Substitutions in a nanobody designed against holo-ACP synthase

The starting design is a 113-residue nanobody (VHH) that sits across helices and an adjoining loop of holo-ACP synthase from Micrococcales. All structures and binding outcomes described here are computed predictions, and none has been measured in an assay. Residues are numbered sequentially along each chain, without an antibody numbering scheme.

Target sequence: MILRNGVDIVDLTDLQRRMDRSQNDLLAAFLTKAEQDYVNGRVDRAGTRWAAKEATMKSLGLGLDVIGPHDVEVVDNGGAPGLILHGGAIRRARELNLTIWTLSLSHTPQFAIASVVAFGESHA

Starting design: QVQLQESGGGLVQPGGSLRLSCAASGTDFFFRAMGWYRQAPGKERELVASISSSGSTNYAESVEGRFTISRDNVKNTLYLQMNSLKPEDTAMYYCRDASSGSWGQGTQVTVSS

Structure prediction before any mutation:
Amino acid sequence: MILRNGVDIVDLTDLQRRMDRSQNDLLAAFLTKAEQDYVNGRVDRAGTRWAAKEATMKSLGLGLDVIGPHDVEVVDNGGAPGLILHGGAIRRARELNLTIWTLSLSHTPQFAIASVVAFGESHA
Amino acid sequence: QVQLQESGGGLVQPGGSLRLSCAASGTDFFFRAMGWYRQAPGKERELVASISSSGSTNYAESVEGRFTISRDNVKNTLYLQMNSLKPEDTAMYYCRDASSGSWGQGTQVTVSS
Repeated sequence: MILRNGVDIVDLTDLQRRMDRSQNDLLAAFLTKAEQDYVNGRVDRAGTRWAAKEATMKSLGLGLDVIGPHDVEVVDNGGAPGLILHGGAIRRARELNLTIWTLSLSHTPQFAIASVVAFGESHA
Repeated sequence: QVQLQESGGGLVQPGGSLRLSCAASGTDFFFRAMGWYRQAPGKERELVASISSSGSTNYAESVEGRFTISRDNVKNTLYLQMNSLKPEDTAMYYCRDASSGSWGQGTQVTVSS
């Protein structure tokens, strides 16, 4: 039985400044197309997505390859936010037998935070 | 396309130090997860250190406490400070950007007495 967690906090003032300078090219660097559509240029949404991706990558730790931000996709199914793992992230989750994922997001005007908990059996 | 160029390798005695650099062009470095890999002769390439876009780091057990990965988002440069080097650290070292999957050309580190 294995329990993993991750938490991350994002400075929204800094993120907004970077978004203003890049003309939003930066969002494609860490967001999937679906996430970009949902975020729609809003810094609070971008910040919670970034925090969720970082928290998830922390929960997975060092595996065989670097896990990138496009390997972790945040989805909004009309309720609590969820995760879809791809590429290196899903491979690492399988190595760890992590099968249950929970995600919580929050923000103020200055900060966004994400908390991730993952659970599974250590021997599948 | 992201282009990566490693430098800073060389020949060093056991116990010595080296600092590797990886310059990135063609991208904004801020949101990218990056890593250093190494490949010794006759072995598969292995990940030795990673750093997330927020600065969170992870290390392979074989290098933990001796190597430090860091990044400079203004210069778009990834670093690997390697201390207390051992002959087992002899390898070609590569940096990688996980977002694009790009590799650098590599820089040789040789640790011998």

In the binder's CDR1, Phe30 and Phe31 lie against a largely hydrophobic patch around target Trp50. In CDR2, Ser52, Ser53 and Ser54 hydrogen-bond to target Glu54, Ser56 bonds to target Lys58, and Asn58 rests on target Gly61 and Leu62. Framework residues Tyr37 and Leu47 cover the target loop around Asp65 and Val66. From CDR3, Arg96 forms a salt bridge with that aspartate and Ala98 touches the valine. Each mutant is built on the working design, the best sequence up to that point.

Once S52K + S53R is in the sequence, predicted affinity is lower. Both serines hydrogen-bond to target Glu54 in the starting design, and Ser53 also bonds to target Trp50. The mutant cannot be placed reliably on the target. Positive charges might seem suited to a glutamate, but these long side chains may not fit where short hydroxyls did.

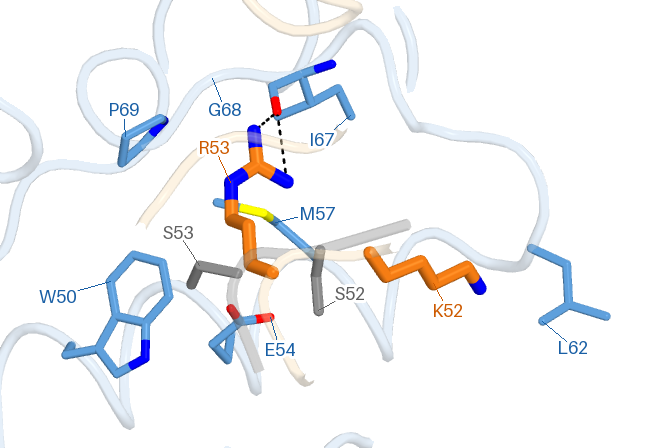
S52K + S53R near target Trp50, Glu54 and Met57, with old side chains in gray, new ones in orange and target residues in blue. The close-ups each come from a single predicted structure, whose polar contacts are dashed; the text goes by what most predictions agree on, which may be fewer bonds.

Versus the working design, G35E + S54K is predicted to bind worse. Binder Gly35 only grazes target Val66, while Ser54 holds target Glu54 through both backbone and side chain. No dependable pose emerges for the mutant. Either large, charged replacement could crowd the interface, and their effects cannot be separated.

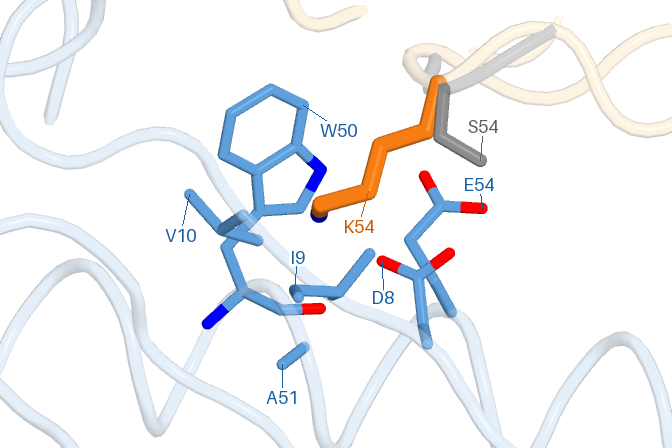
S54K, with the mutant laid onto the earlier design's pose, near target Asp8, Trp50 and Glu54.

The S54N + S99R mutant is expected to leave the nanobody less able to bind the target. Asparagine replaces a serine fitted closely against target Glu54, and arginine replaces one that only brushes target Ala29, Pro69 and His70. Added bulk at either site is a possible cause, although the mutant's position is too uncertain to show new contacts.

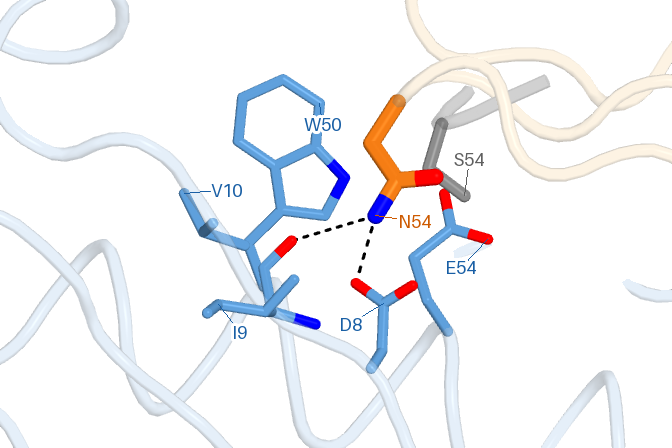
S54N beside target Asp8, Trp50 and Glu54.

Against the working design, S53M + N58S wins on predicted affinity by a wide margin. Binder Met53 gives up the serine's side-chain hydrogen bonds, keeps the backbone bond to target Glu54, and nestles among target Phe30, Trp50, Glu54 and Pro69. Binder Ser58 stays against target Leu62 but loses the asparagine's contact with Gly61. A flexible, nonpolar side chain filling an aromatic-lined hollow is the likeliest explanation, though neither substitution is tested alone. Both are carried forward.

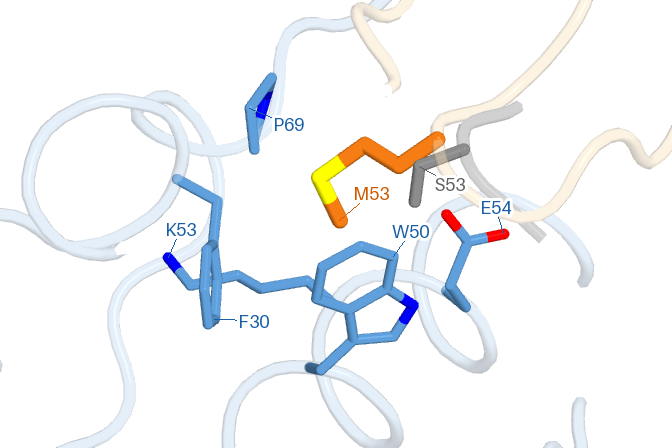
S53M among target Phe30, Trp50, Lys53, Glu54 and Pro69.

With F30I + S52K in the sequence, computed affinity is far lower. In the working design, binder Phe30 leans on target Ser22 and binder Ser52 hydrogen-bonds to target Glu54. The mutant has no well-defined placement. This is again consistent with lysine being too long for position 52, but removing the aromatic ring may also matter.

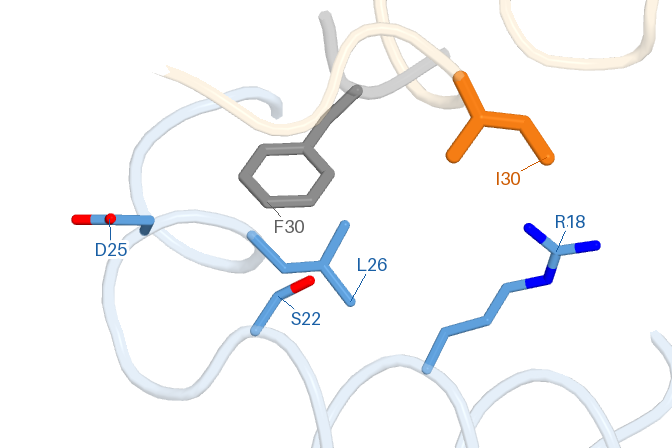
F30I near target Arg18, Ser22, Asp25 and Leu26.

Compared with the working design, F30I + M53S is modelled to bind much worse. Along with the ring at binder position 30, it removes the methionine that reaches target Phe30, Trp50 and Pro69, and the pose becomes uncertain. Serine cannot fill the same space, which supports a role for Met53 without isolating it.

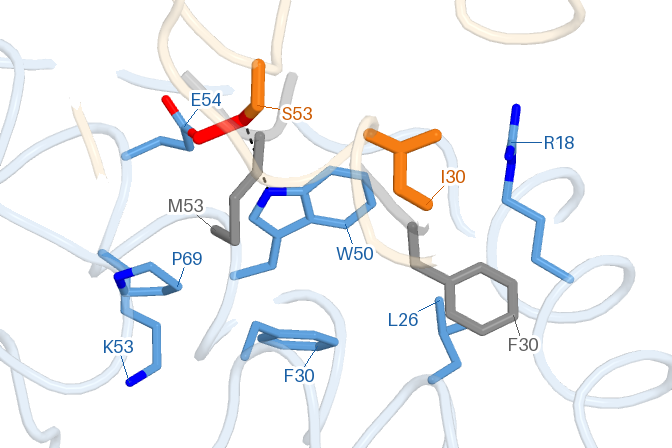
F30I + M53S with target Arg18, Phe30, Trp50 and Pro69.

G35D + S54N is predicted to leave the binder far less able to bind. Aspartate puts a charge where glycine lay near the nonpolar target Val66. Asparagine enlarges binder residue 54, which now hydrogen-bonds to target Trp50 and sits against Glu54. Both sites may be short of room, but there is no trustworthy pose to confirm this.

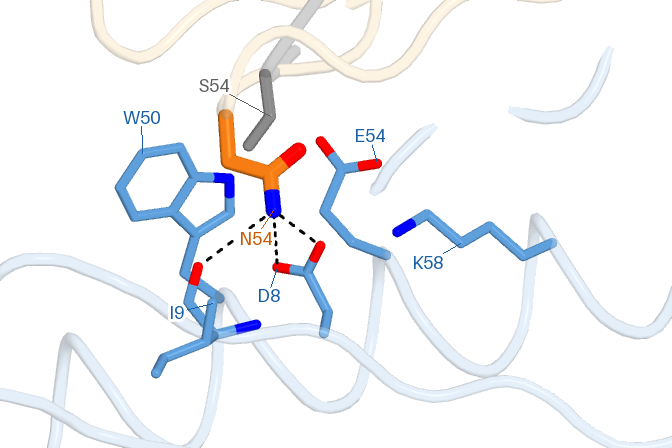
S54N near target Trp50, Glu54 and Lys58.

Against the working design, F31M + A98I loses heavily on predicted affinity. Binder Phe31 lies against target Arg18 and Trp50, and Ala98 against target Val66. The mutant's contacts cannot be assigned with confidence. Methionine lacks the flat ring that suits arginine and tryptophan neighbours, and branched isoleucine may overfill the alanine's place.

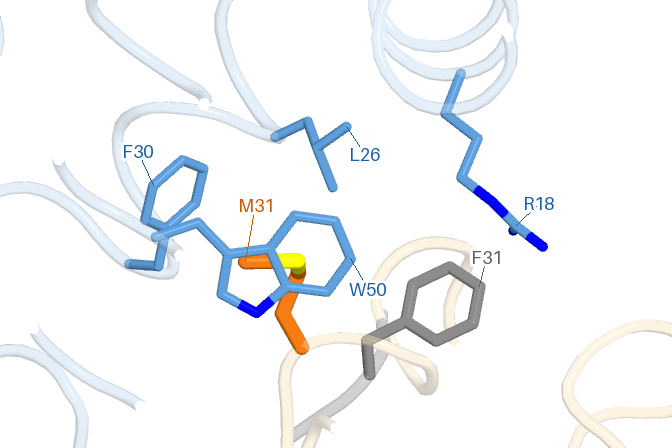
F31M among target Arg18, Leu26, Phe30 and Trp50.

Once Y59N + S99T is in place, predicted affinity is about the same. Before and after, binder residue 59 only skims target Leu62, and residue 99 only skims target Ala29 and Pro69. Such peripheral positions appear to tolerate these substitutions, and neither is kept.

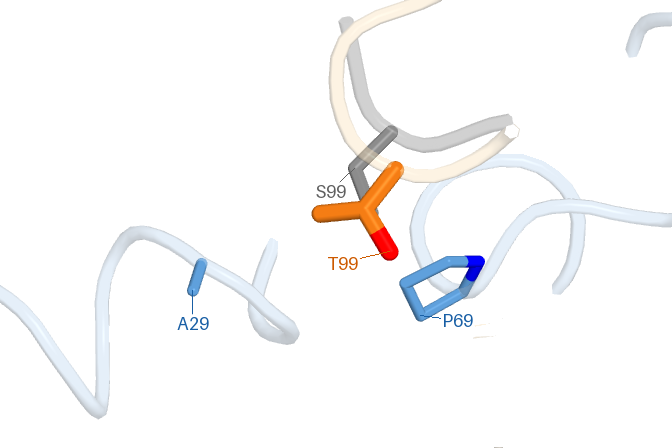
S99T beside target Ala29 and Pro69.

Versus the working design, S54Y + Y59G is expected to bind far worse. Tyrosine brings a large ring to the spot where binder Ser54 meets target Trp50 and Glu54, and no reliable pose results. Crowding is plausible there. Binder Tyr59 has little contact with the target, although glycine could loosen its strand.

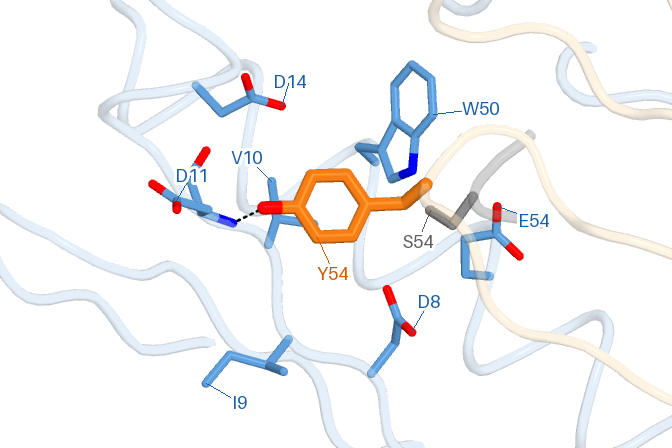
S54Y near target Asp8, Asp11, Trp50 and Glu54.

The S56P + R96D mutant is computed to be less able to bind the target. Binder Pro56 makes closer contact with target Lys58 than the serine did. However, the charge reversal at position 96 removes the salt bridge to target Asp65, and binder Tyr37 also loses its hydrogen bond to that residue. Placing an acid near the acidic loop residue may outweigh any benefit from proline.

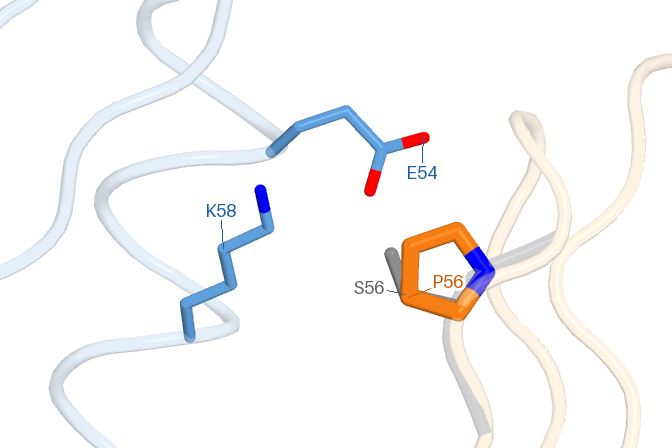
S56P beside target Glu54 and Lys58.

Against the working design, M34V + S99T loses by a large margin on modelled affinity. Both binder positions remain marginal to the interface, residue 34 near target Val66 and residue 99 near target Ala29 and Pro69. Binder Ser54 shifts a hydrogen bond from target Trp50 to Glu54, but the contacts do not explain so large a loss. Since S99T was tolerated alongside Y59N, valine may disturb the nanobody's own core.

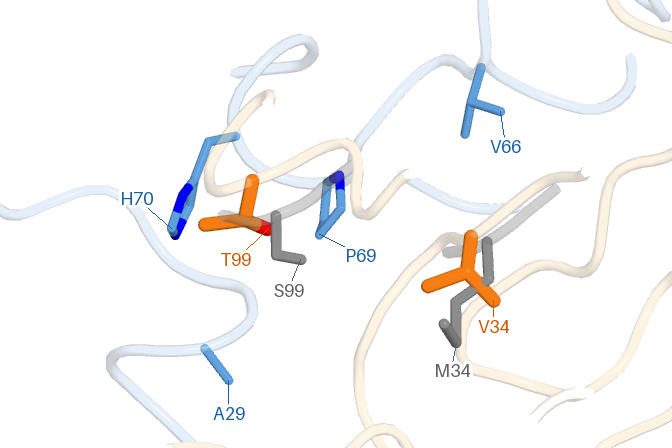
M34V + S99T with target Ala29, Val66, Pro69 and His70.

With S56Y + S58R in the sequence, predicted affinity is higher. Binder Tyr56 lies against target Lys58, which the serine scarcely reached. Binder Arg58 keeps the contact with target Leu62 and adds a hydrogen bond to the backbone of target Lys58. An aromatic face suits a lysine's long side chain, so either new interaction could contribute. This mutant becomes the working design.

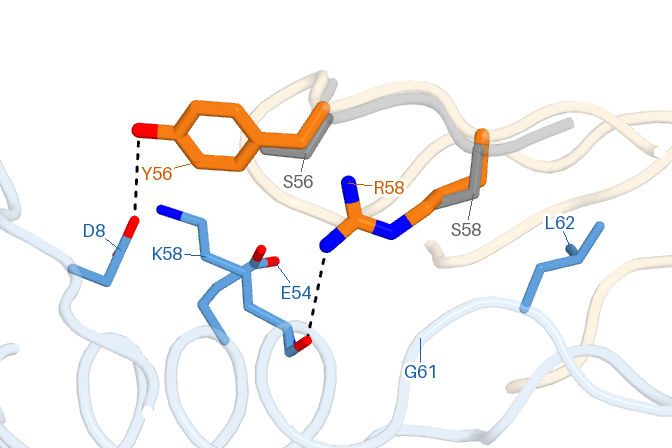
S56Y + S58R near target Lys58, Gly61 and Leu62.

Relative to the working design, S52A + R58N is predicted to bind much worse. Alanine lacks the hydroxyl that bonded to target Glu54. Asparagine still touches target Leu62 but does not bond to the backbone of target Lys58. Binder Met53 and Ser54 also lose contacts, suggesting that removing these polar anchors unsettles CDR2 more widely.

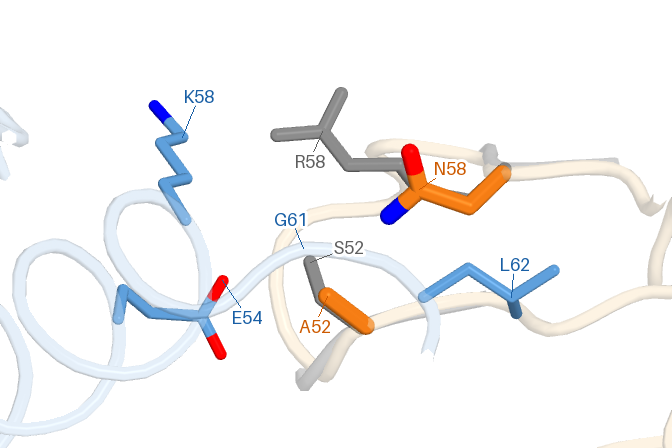
S52A + R58N with target Glu54, Lys58, Gly61 and Leu62.

S54A + A98G is expected to leave the binder about as able to bind as before. Binder Ala54 loses the hydrogen bond to target Trp50 but keeps its backbone bond and contact with Glu54. Binder Gly98 hardly reaches target Val66, and Tyr37 disengages from target Asp65. The hydroxyl at position 54 therefore seems dispensable when the residue stays small. The working design is unchanged.

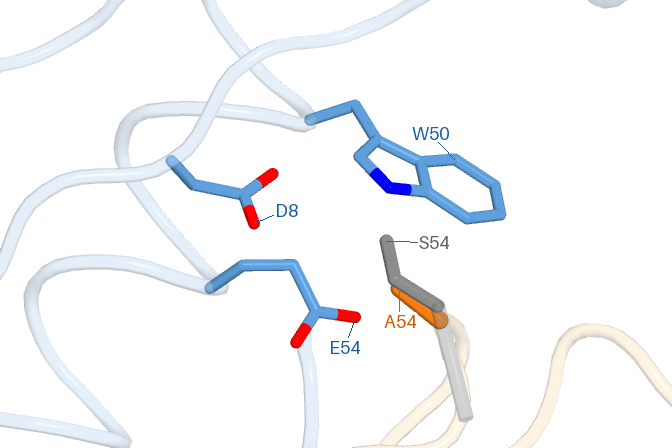
S54A beside target Asp8, Trp50 and Glu54.

Against the working design, F30Y + S52A falls far behind on computed affinity. Binder Tyr30 rests on target Arg18 and Trp50, as the phenylalanine does at this stage, whereas Ala52 loses the hydrogen bond to target Glu54. Both mutants containing S52A fare badly, which points to that bond, although each carries a second substitution.

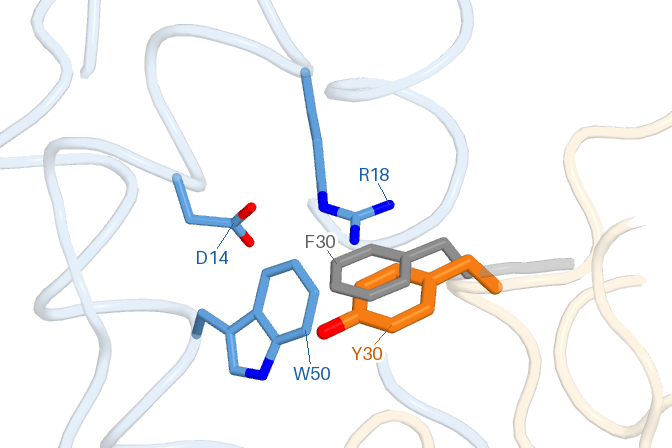
F30Y near target Asp14, Arg18 and Trp50.

Once M53S + A98E is introduced, predicted affinity is much lower. Serine removes the methionine's broad contact with target Phe30, Trp50, Lys53, Glu54 and Pro69, while glutamate brings a charge to where alanine met target Val66. The mutant finds no convincing pose. Both substitutions plausibly cost nonpolar contact.

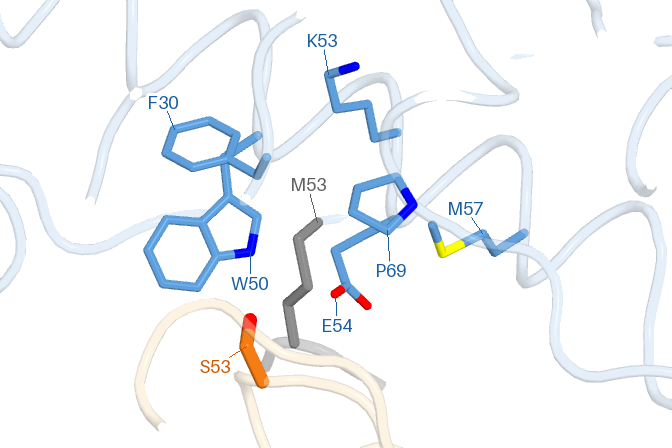
M53S, with the mutant laid onto the earlier design's pose, among target Phe30, Trp50, Glu54 and Pro69.

Versus the working design, S54G + R58D is modelled to bind better. Binder Gly54 retains only the backbone hydrogen bond to target Glu54. Binder Asp58 stays against target Leu62 and bonds to its backbone, replacing the arginine's bond to the backbone of target Lys58. Glycine may ease a tight turn, and aspartate may suit the nearby lysine better than arginine does. The gain comes despite CDR3 losing its salt bridge to target Asp65 and its contacts with Val66 and Pro69. Both substitutions enter the working design.

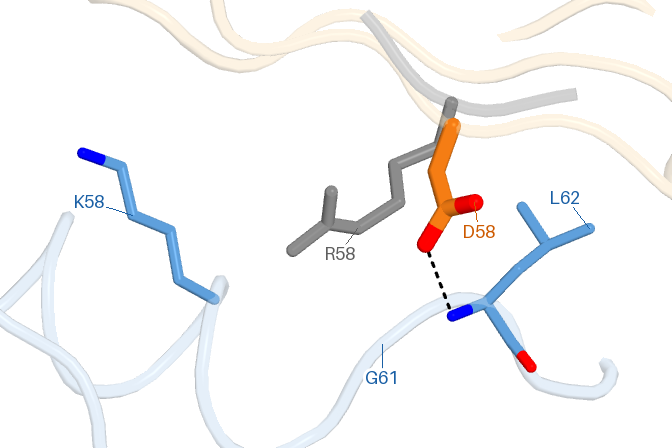
R58D beside target Lys58, Gly61 and Leu62.

The F30L + S52H mutant is predicted to be far less able to bind the target. Binder Leu30 touches target Arg18, where the phenylalanine now has no steady contact. Binder His52 keeps a hydrogen bond to target Glu54 and presses against Glu54, Met57 and Lys58, while binder Asp58 loses its bond to target Leu62. The larger ring may displace CDR2, so added contact need not mean a better fit.

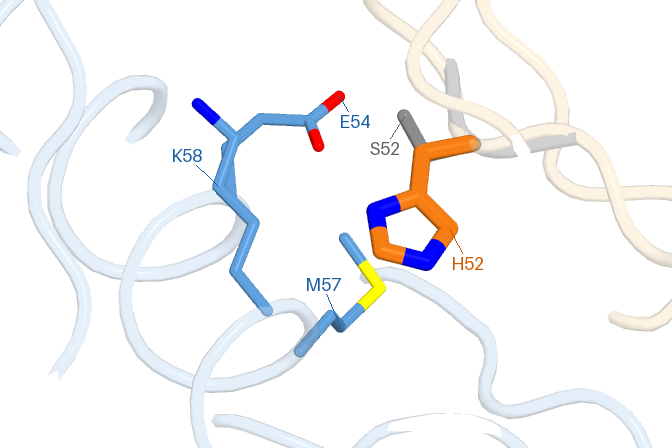
S52H among target Glu54, Met57 and Lys58.

The best design overall carries S53M + S54G + S56Y + N58D relative to the start. It is predicted to bind far better than the starting design, and its interface is modelled with confidence.

Final design: QVQLQESGGGLVQPGGSLRLSCAASGTDFFFRAMGWYRQAPGKERELVASISMGGYTDYAESVEGRFTISRDNVKNTLYLQMNSLKPEDTAMYYCRDASSGSWGQGTQVTVSS

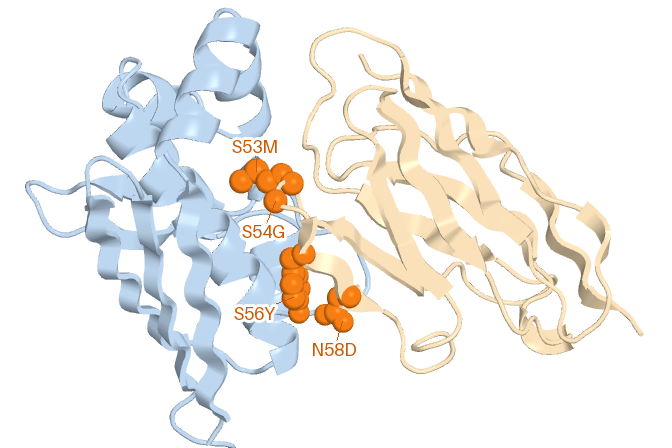
The whole final complex, with the target in pale blue, the binder in pale orange and the side chains that differ from the start as orange spheres.

The predictions favor a binder whose CDR2 fits closely around target Glu54. That means serine at position 52 to hydrogen-bond to the carboxylate, methionine at 53 to fill the hollow between target Phe30, Trp50 and Pro69, and a small residue at 54 whose backbone also bonds to the glutamate. They further favor tyrosine at 56 against target Lys58 and, at binder position 58, a side chain such as aspartate that can hydrogen-bond to the target backbone. Because the substitutions come in pairs, these individual preferences are inferences.

On either side, binder Phe31 supplies an aromatic ring to target Arg18, Leu26 and Trp50, while Tyr37 and Leu47, which are never varied, cover the target loop from Leu62 to Val66. Direct CDR3 contacts appear less important. The predictions disfavor enlarging Ser52 or removing its hydroxyl, returning Met53 to serine, and placing anything larger than serine at 54. With less certainty, they also argue against valine at 34, acidic residues at 35 or 96, and bulky or charged residues at 98.